Shaping an antibody to fit a YheU family protein

The target is a YheU family protein from Endozoicomonas, and the site poses a mixed chemical problem. Oily side chains on two strands and at the start of the chain lie among glutamates and exposed backbone. A binder has to cover the oily surface without leaving nearby polar groups stranded.

Target sequence: MIIPYQELEKETLNNLIADFVSREGTDNGFDQDQESRIQQVMGLLKSGEVSIVFDPETGSVNIIPAKEAQQFESMIHHS

The starting antibody Fv: VH: EVQLLESGPGLVKPSQTLSLTCTVSGGSVSSTNSFWSWIRQHPGKGLEWIGYIIQIDITIYNPSLKSRVAMSVDTSKNQFSLTLSSVTAADTAVYYCARLERKKTGFDIWGQGTLVTVSS VL: DIQMTQSPSSLSASVGDRVTIACRASQSIYSGLNWYQQKPGKAPKLLIYAASSLESGVPSRFSGSGSGTDFTLTISSVRPEDFATYFCQQDYVAPPTFGQGTKVDIK

Predicted structure:
């Protein structure tokens, strides 16, 4: 299920983005502070380049490319 | 088997806060296989989703209600709850708690529903 | 929000008839559609999830089909216990939204 970022509470959204930045930017993060990377991801959400998705299969909420999010349900395996 | 039961006042005055509790039996409100929701049914207007509790720290609300709604979990009582502030006659509905099971879509278990009337 | 429109709003059927109910989404929801049955004074009951997957314990006379914007619930041979109101619901994008319902009455 795609979750529009506007539907999340501000603190929840910030924590979710912070967790994503910690996982994705470790190799590049030394030259760029965490707040700057959080603002980059927020910009990608606002532009619609990435989307927040709830995946019932994993029971988790992730940030993925918007095109993948639009096809997400058709790509889910039930097993 | 998991069962859900709504409880709370059936009559609420305009401008007050509506408070409802869903008691989970035959399972745990903390189950990683279950996601909890509130859904209401207006007289003659059909079903409206209120919100999800997806993870212990993630709640999602219908944008139409986001400014007035809060949902929470009480693990010690095996319950989850709904509050809706500043109610009007438009909030008169049957309120259901419901479950989304992991690895499925759709609400597979519903409570019996509770009618809440907002009298003017 | 994604608008869900059902047709017809009501229908009458005799026991043994084939019943079809249509649901249309205002934009593509791929296969993110569920079907529910509701009897008077009762909660909705999940019949079909992911457009065509039959929920456990639901009789095989119920089937769902479609993808994208156009979906159908079919009852192959209606029984007395099937006279109810049926709702479609999308869960492709939050907020999940419901159709207005289709009432199936005995003729």
């Amino acid at each position: 299920m795609i979750i529009p970022y506007q539907e999340l509470e501000k603190e929840t959204l910030n924590n979710l983005i912070a967790d994503f930045v910690s996982r994705e930017g470790t190799d590049n993060g030394f030259d760029q502070d965490q707040e700057s990377r959080i603002q980059q991801v927020m910009g990608l959400l606002k532009s619609g380049e990435v989307s927040i998705v709830f995946d019932p299969e994993t029971g988790s909420v992730n940030i993925i490319p918007a095109k993948e999010a639009q096809q997400f349900e058709s790509m889910i395996h039930h097993s | 088997e998991v069962q859900l039961l709504e409880s709370g006042p059936g009559l609420v005055k305009p401008s007050q806060t509506l408070s409802l509790t869903c008691t989970v039996s035959g399972g745990s409100v903390s189950s990683t296989n279950s996601f909890w929701s509130w859904i209401r049914q207006h007289p003659g207007k059909g079903l409206e989703w209120i919100g999800y509790i997806i993870q212990i720290d993630i709640t999602i609300y219908n944008p139409s209600l986001k400014s007035r709604v809060a949902m929470s979990v009480d693990t010690s009582k095996n319950q989850f709850s709904l509050t809706l502030s500043s109610v009007t006659a438009a909030d008169t509905a049957v309120y259901y708690c419901a479950r989304l099971e992991r690895k499925k879509t759709g609400f597979d278990i519903w409570g019996q529903g509770t009618l809440v009337t907002v009298s003017s | 929000d994604i608008q869900m429109t059902q047709s017809p709003s009501s229908l009458s059927a005799s026991v043994g008839d084939r019943v079809t109910i249509a649901c249309r989404a205002s934009q593509s929801i791929y296969s993110g559609l569920n079907w529910y049955q509701q009897k008077p004074g009762k909660a909705p009951k999940l019949l079909i999830y992911a457009a065509s997957s039959l929920e456990s314990g639901v009789p095989s006379r119920f089937s769902g089909s479609g993808s994208g914007t156009d979906f159908t619930l079919t009852i192959s041979s209606v029984r007395p216990e099937d006279f109810a109101t049926y709702f479609c619901q999308q869960d492709y994008v939050a907020p999940p939204t419901f159709g207005q319902g289709t009432k199936v009455d005995i003729k």

HC and LC mark residues of the antibody's heavy and light chains, and residues without either label belong to the target. Numbering runs sequentially along each chain. All structures and changes in binding described here are computed predictions, not measurements. Each mutant is compared with the baseline, the best design up to that point.

1. What happens when HC Thr59 goes to Leu in CDR-H2 and HC Thr105 to Ile in CDR-H3? Result: predicted binding is stronger, and this mutant becomes the baseline. The threonines only brush the target, at Leu8 and Glu73 respectively. HC Leu59 now packs against Glu9 and makes a backbone-to-backbone hydrogen bond with it, while HC Ile105 rests on Pro56. Nearby, HC Tyr61 gains a backbone pairing with Glu7, although HC Leu100 loses its packing on Phe54. Larger nonpolar side chains and better backbone pairing plausibly outweigh such losses, but the credit cannot be divided between the swaps.

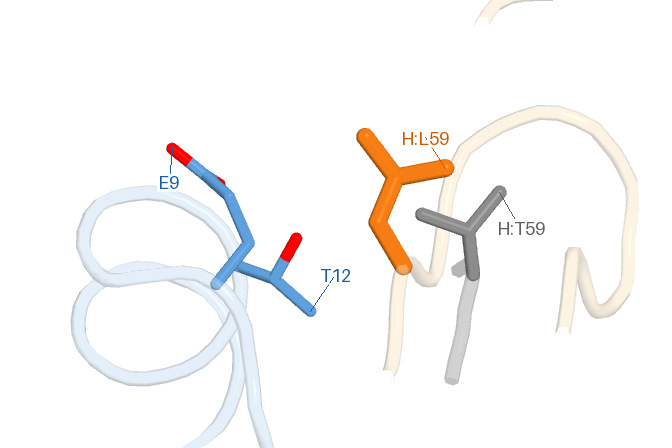
HC Thr59 to Leu beside target Glu9 and Thr12, with the old side chain gray, the new one orange and target residues blue. These views use one predicted model apiece and draw its polar contacts as dashes; some don't hold up in repeat predictions, and the text doesn't count them.

2. How does the design respond to HC Ile60 to Val in CDR-H2 with LC Asp91 to Tyr in CDR-L3? Result: the pair is predicted to be helpful and is carried forward. The smaller HC Val60 still packs on Ile3 and Glu7, giving up Leu8, and the backbone of HC Leu59 gains a hydrogen bond to Thr12. LC Asp91 puts a negative charge close to Glu73, whereas the neutral tyrosine packs on that glutamate and hydrogen-bonds to it. Relief of repulsion is a likely contributor, though neither swap is tested alone.

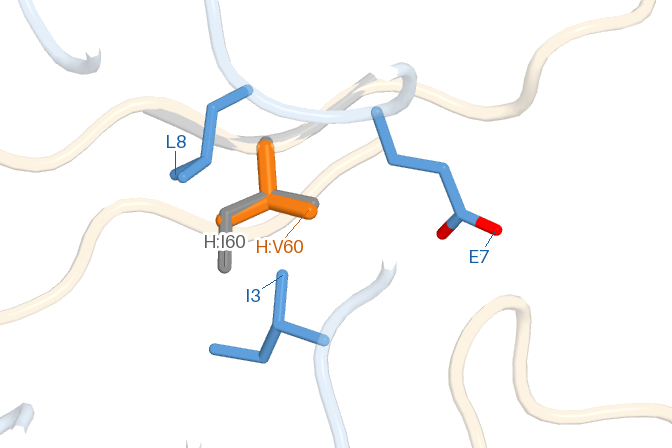
HC Ile60 to Val, shown with target Ile3, Glu7 and Leu8.

3. What follows from HC Leu59 to Gly together with LC Ala50 to Gln in CDR-L2? Result: predicted binding is much weaker, so the baseline stays. Glycine loses the packing on Glu9 and the backbone hydrogen bonds to Glu9 and Thr12. LC position 50 only grazes His77 with either residue. The visible damage therefore centres on HC position 59, where removing the side chain and freeing the backbone may loosen the loop.

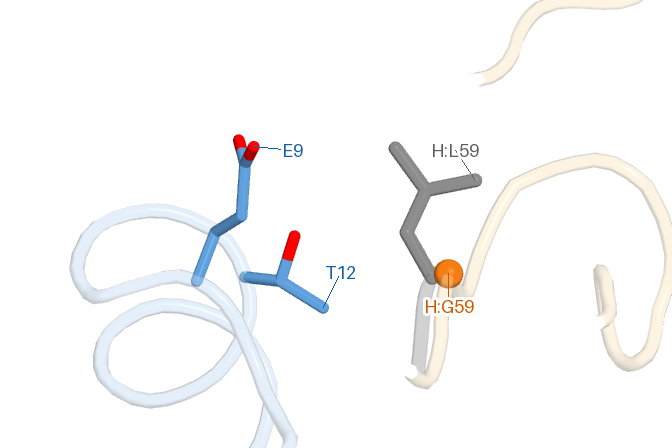
HC Leu59 to Gly, shown with target Glu9 and Thr12.

4. What do HC Val60 to Asn and LC Ala50 to His do? Result: the swaps are predicted to be very harmful and are dropped. The mutant has no reliable modelled pose, so its contacts cannot be read. In the baseline, HC Val60 packs on Ile3 and Glu7, and LC Ala50 lies at the fringe near His77. A polar amide may sit poorly against Ile3, but the bulkier histidine could also be responsible.

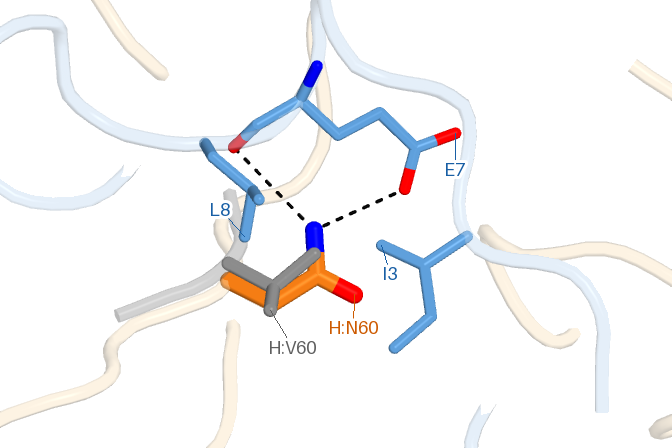
HC Val60 to Asn near target Ile3, Glu7 and Leu8.

5. What is the effect of LC Gly32 to Leu in CDR-L1 plus LC Tyr91 to Phe? Result: predicted binding is far weaker, and the baseline is unchanged. The complex cannot be modelled with confidence. Both positions face Glu73, which the glycine hardly reaches and the tyrosine hydrogen-bonds to. Removing the hydroxyl while adding an oily side chain could leave that carboxylate covered and without a partner, though there is no trustworthy structure to show it.

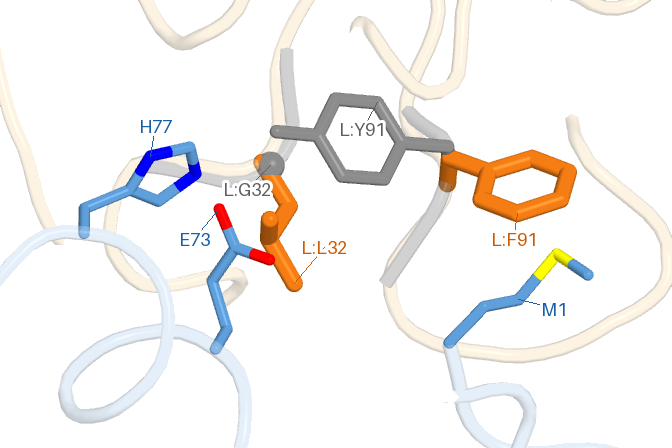
LC Tyr91 to Phe and LC Gly32 to Leu, laid onto the earlier design's pose, with target Met1, Glu73 and His77.

6. What does LC Gly32 to Lys do on its own? Result: this swap is predicted to be helpful, and the mutant is the new baseline. Where glycine offers almost nothing, lysine packs along Glu73, forms a salt bridge with it and hydrogen-bonds to its backbone. LC Tyr91 gives up its own hydrogen bond to Glu73, and LC Tyr30 shifts its hydrogen bond from the backbone of Gln70 to the side chain. The gain belongs to this single swap, probably because a long, positive side chain suits the glutamate in both reach and charge.

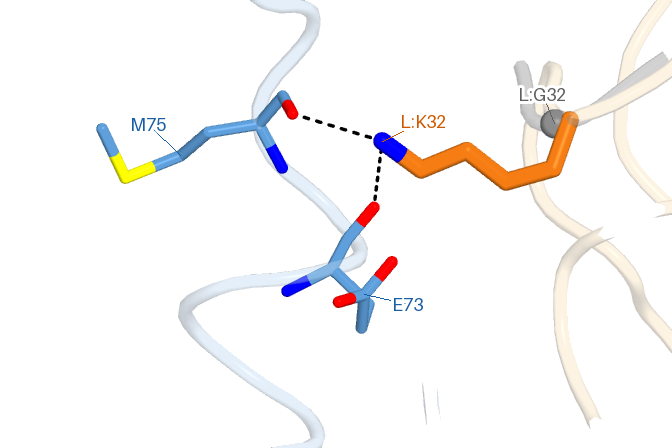
LC Gly32 to Lys, shown with target Glu73 and Met75.

7. How do LC Tyr30 to Gln in CDR-L1 and LC Pro95 to Gln in CDR-L3 fare? Result: predicted binding is weaker, and neither is kept. LC Tyr30 hydrogen-bonds to Gln70 and packs on Gln70 and Ser74, while glutamine only skims that helix. LC Gln95 packs on Glu7 and hydrogen-bonds to it through its backbone, which proline cannot do. However, HC Tyr52 comes off Met1 and HC Val60 off Ile3. Losing the rigid proline may disturb the fit around the start of the target chain, but the two effects are not separated.

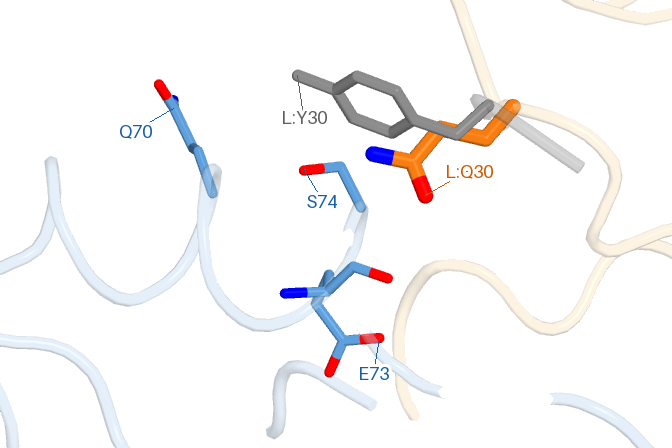
LC Tyr30 to Gln beside target Gln70, Glu73 and Ser74.

8. What comes of HC Leu59 to Ile with LC Tyr30 to Arg? Result: the combination is predicted to be strongly harmful, and the baseline holds. Isoleucine keeps the leucine's contacts with Glu9 and Thr12. Arginine trades the tyrosine's packing on Gln70 and Ser74 for packing and a salt bridge at Glu73, and hydrogen-bonds to the Gln70 backbone. LC Lys32 loses its bond to the Glu73 backbone. The contacts do not explain so large a drop; crowded positive charges or isoleucine's branching near the backbone are possibilities.

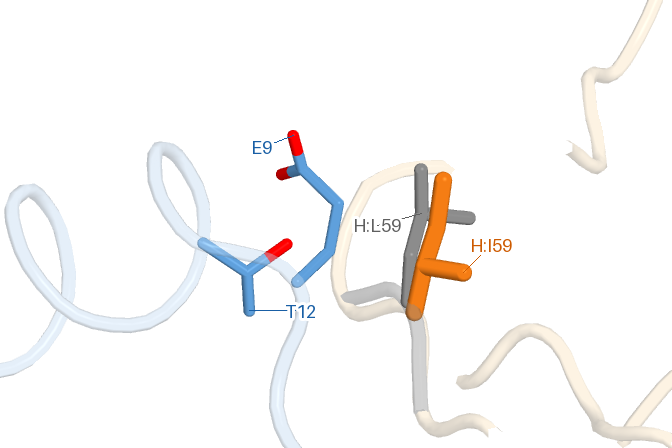
HC Leu59 to Ile, shown with target Glu9 and Thr12.

9. What changes with LC Tyr91 to His and LC Tyr92 to Leu, neighbours in CDR-L3? Result: the swaps are predicted to be harmless but bring no clear gain, so they are not adopted. By now LC position 91 makes only a glancing contact with Met1, as does the histidine. LC Leu92 loses the tyrosine's packing on Ile2 but keeps the backbone pairing with Ile2 and the packing on Glu73. Neither aromatic ring of the baseline seems essential here.

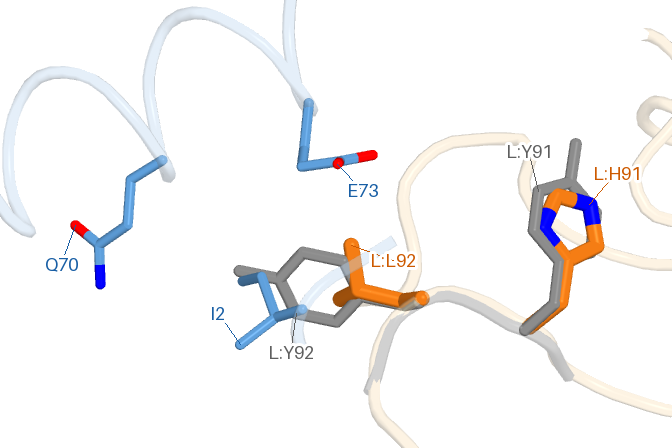
LC Tyr92 to Leu and LC Tyr91 to His, with target Ile2, Gln70 and Glu73.

10. What happens when HC Ile54 to Val, HC Leu59 to Ile and HC Tyr61 to Arg, all in CDR-H2, join LC Tyr92 to Phe? Result: predicted binding is much weaker, and all are discarded. HC Val54 still packs on Val61, and HC Arg61 keeps the tyrosine's contacts with Glu7 and Glu9. HC Ile59, however, loses the backbone bonds to Glu9 and Thr12, and HC Lys66 loses its bond to the Leu8 backbone. LC Phe92 holds Ile2 but leaves Glu73. Frayed backbone pairing is a plausible cause, though no one swap can be blamed.

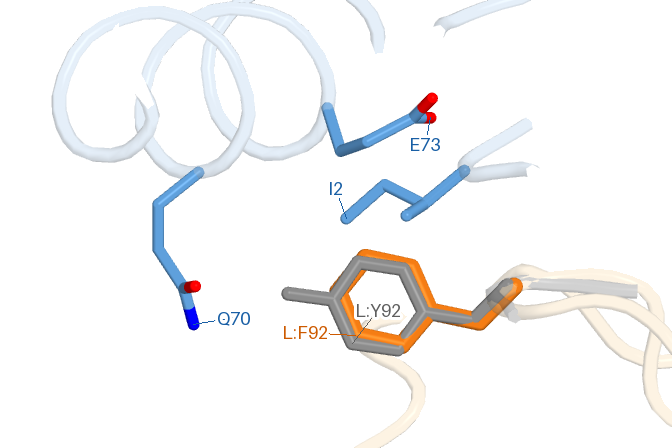
LC Tyr92 to Phe near target Ile2, Gln70 and Glu73.

11. What about HC Leu59 to Ala, HC Tyr61 to His, LC Lys32 to Leu and LC Val93 to Glu? Result: this set is predicted to be severely harmful, leaving the baseline in place. No dependable pose emerges. In the baseline, both HC residues pack on Glu9, LC Lys32 pairs with Glu73, and LC Val93 in CDR-L3 covers Ile2 and Pro4. The mutant removes the salt-bridging charge and puts an acid where nonpolar packing was, either of which might be costly.

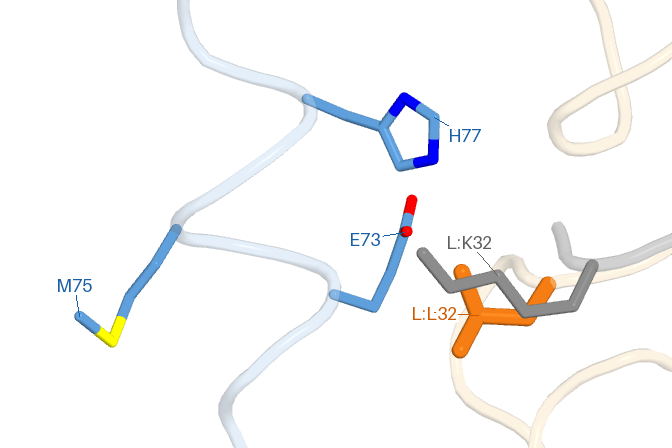
LC Lys32 to Leu, shown with target Glu73, Met75 and His77.

12. What is the effect of HC Ser34 to Tyr in CDR-H1, HC Gln55 to Asn and HC Asp57 to Glu in CDR-H2, and LC Val93 to Ile? Result: predicted binding is stronger, and the whole set enters the baseline. HC position 34 has no steady target contact before or after, position 55 keeps its hydrogen bond to the Gly59 backbone, and position 57 stays at the edge of Thr12. LC Ile93 packs on Ile2 and Pro4 just as valine does. The extra carbon may fill that patch better, but the unchanged contacts leave the gain unexplained.

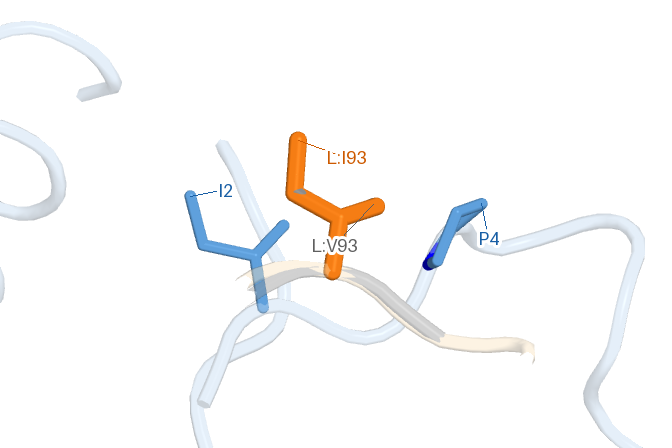
LC Val93 to Ile beside target Ile2 and Pro4.

13. How does the design take HC Ile56 to Gly in CDR-H2 with LC Tyr30 to Gly? Result: predicted binding is about the same, and the baseline is retained. HC position 56 makes no lasting target contact in either form. LC Gly30 gives up the hydrogen bond to Gln70 and most contact with Ser74, and LC Lys32 loses its bond to the Glu73 backbone, while LC Ser67 gains packing on Ile76. The tyrosine's contacts appear dispensable, or are compensated, which cautions against blaming their loss for mutants 7 and 8.

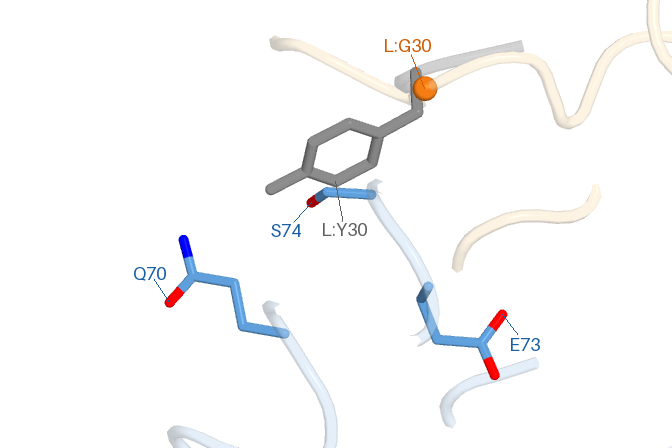
LC Tyr30 to Gly, shown with target Gln70, Glu73 and Ser74.

14. What do LC Lys32 to Ala and LC Ile93 to Val bring? Result: the pair is predicted to be harmful and is set aside. Alanine makes no steady target contact, so the salt bridge, hydrogen bond and packing at Glu73 disappear. Valine still covers Ile2 and Pro4. Together with mutant 6, this points to the lost lysine, although the return to valine may contribute.

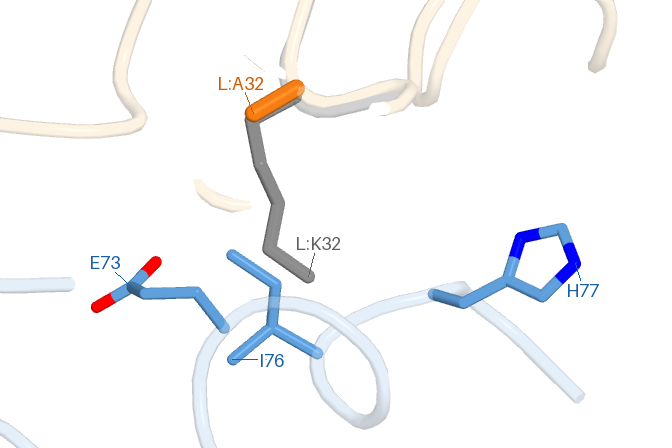
LC Lys32 to Ala near target Glu73, Ile76 and His77.

15. What follows from HC Tyr61 to Leu and LC Tyr92 to Ser? Result: predicted binding is weaker, so the baseline stands. HC Leu61 preserves the backbone pairing with Glu7 and the packing on Glu9. LC Ser92 keeps its backbone bond to Ile2 but no longer packs on Ile2 or Glu73, and LC Tyr30 loses its hydrogen bond to Gln70. Since leucine is tolerated at LC position 92 in mutant 9, serine may simply be too small, though the HC swap could share the blame.

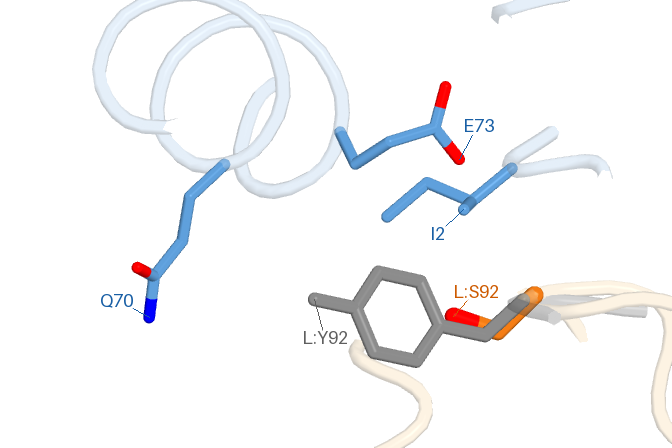
LC Tyr92 to Ser, shown with target Ile2, Gln70 and Glu73.

The best design overall is mutant 12, which also carries the swaps of mutants 1, 2 and 6. Its modelled interface is confident, and its predicted binding is far stronger than that of the starting antibody.

Final sequence: VH: EVQLLESGPGLVKPSQTLSLTCTVSGGSVSSTNYFWSWIRQHPGKGLEWIGYIINIEILVYNPSLKSRVAMSVDTSKNQFSLTLSSVTAADTAVYYCARLERKKIGFDIWGQGTLVTVSS VL: DIQMTQSPSSLSASVGDRVTIACRASQSIYSKLNWYQQKPGKAPKLLIYAASSLESGVPSRFSGSGSGTDFTLTISSVRPEDFATYFCQQYYIAPPTFGQGTKVDIK

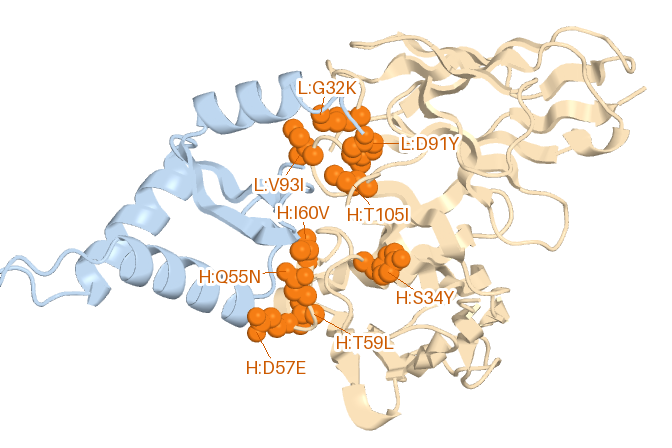
The whole final complex, with the target pale blue, the binder pale orange and side chains that differ from the start as orange spheres.

What does this target want from a binder? The predictions favor backbone pairing along the start of its chain: LC Tyr92 and LC Ala94 with Ile2, HC Tyr61 with Glu7, and HC Leu59 with Glu9. They favor nonpolar side chains over the oily surface, with HC Val60 on Ile3, LC Ile93 on Ile2 and Pro4, and HC Ile105 on Met1 and Pro56. HC Phe35, HC Tyr52, HC Ile54 and HC Ile58 complete the cover of Met1, Phe54 and Val61, though their individual worth is untested. At Glu73, the predictions favor lysine at LC position 32, a neutral residue at 91 and enough bulk at 92 to pack against the glutamate. The best-supported choice is that lysine, the only swap tested alone.

The predictions argue against an acid beside Glu73, leucine or alanine at LC position 32, polar replacements at HC position 60 or LC position 93, and replacing HC Leu59, even with isoleucine. These warnings all come from combined swaps. An added salt bridge is no guarantee either, as the mutant carrying LC Arg30 shows.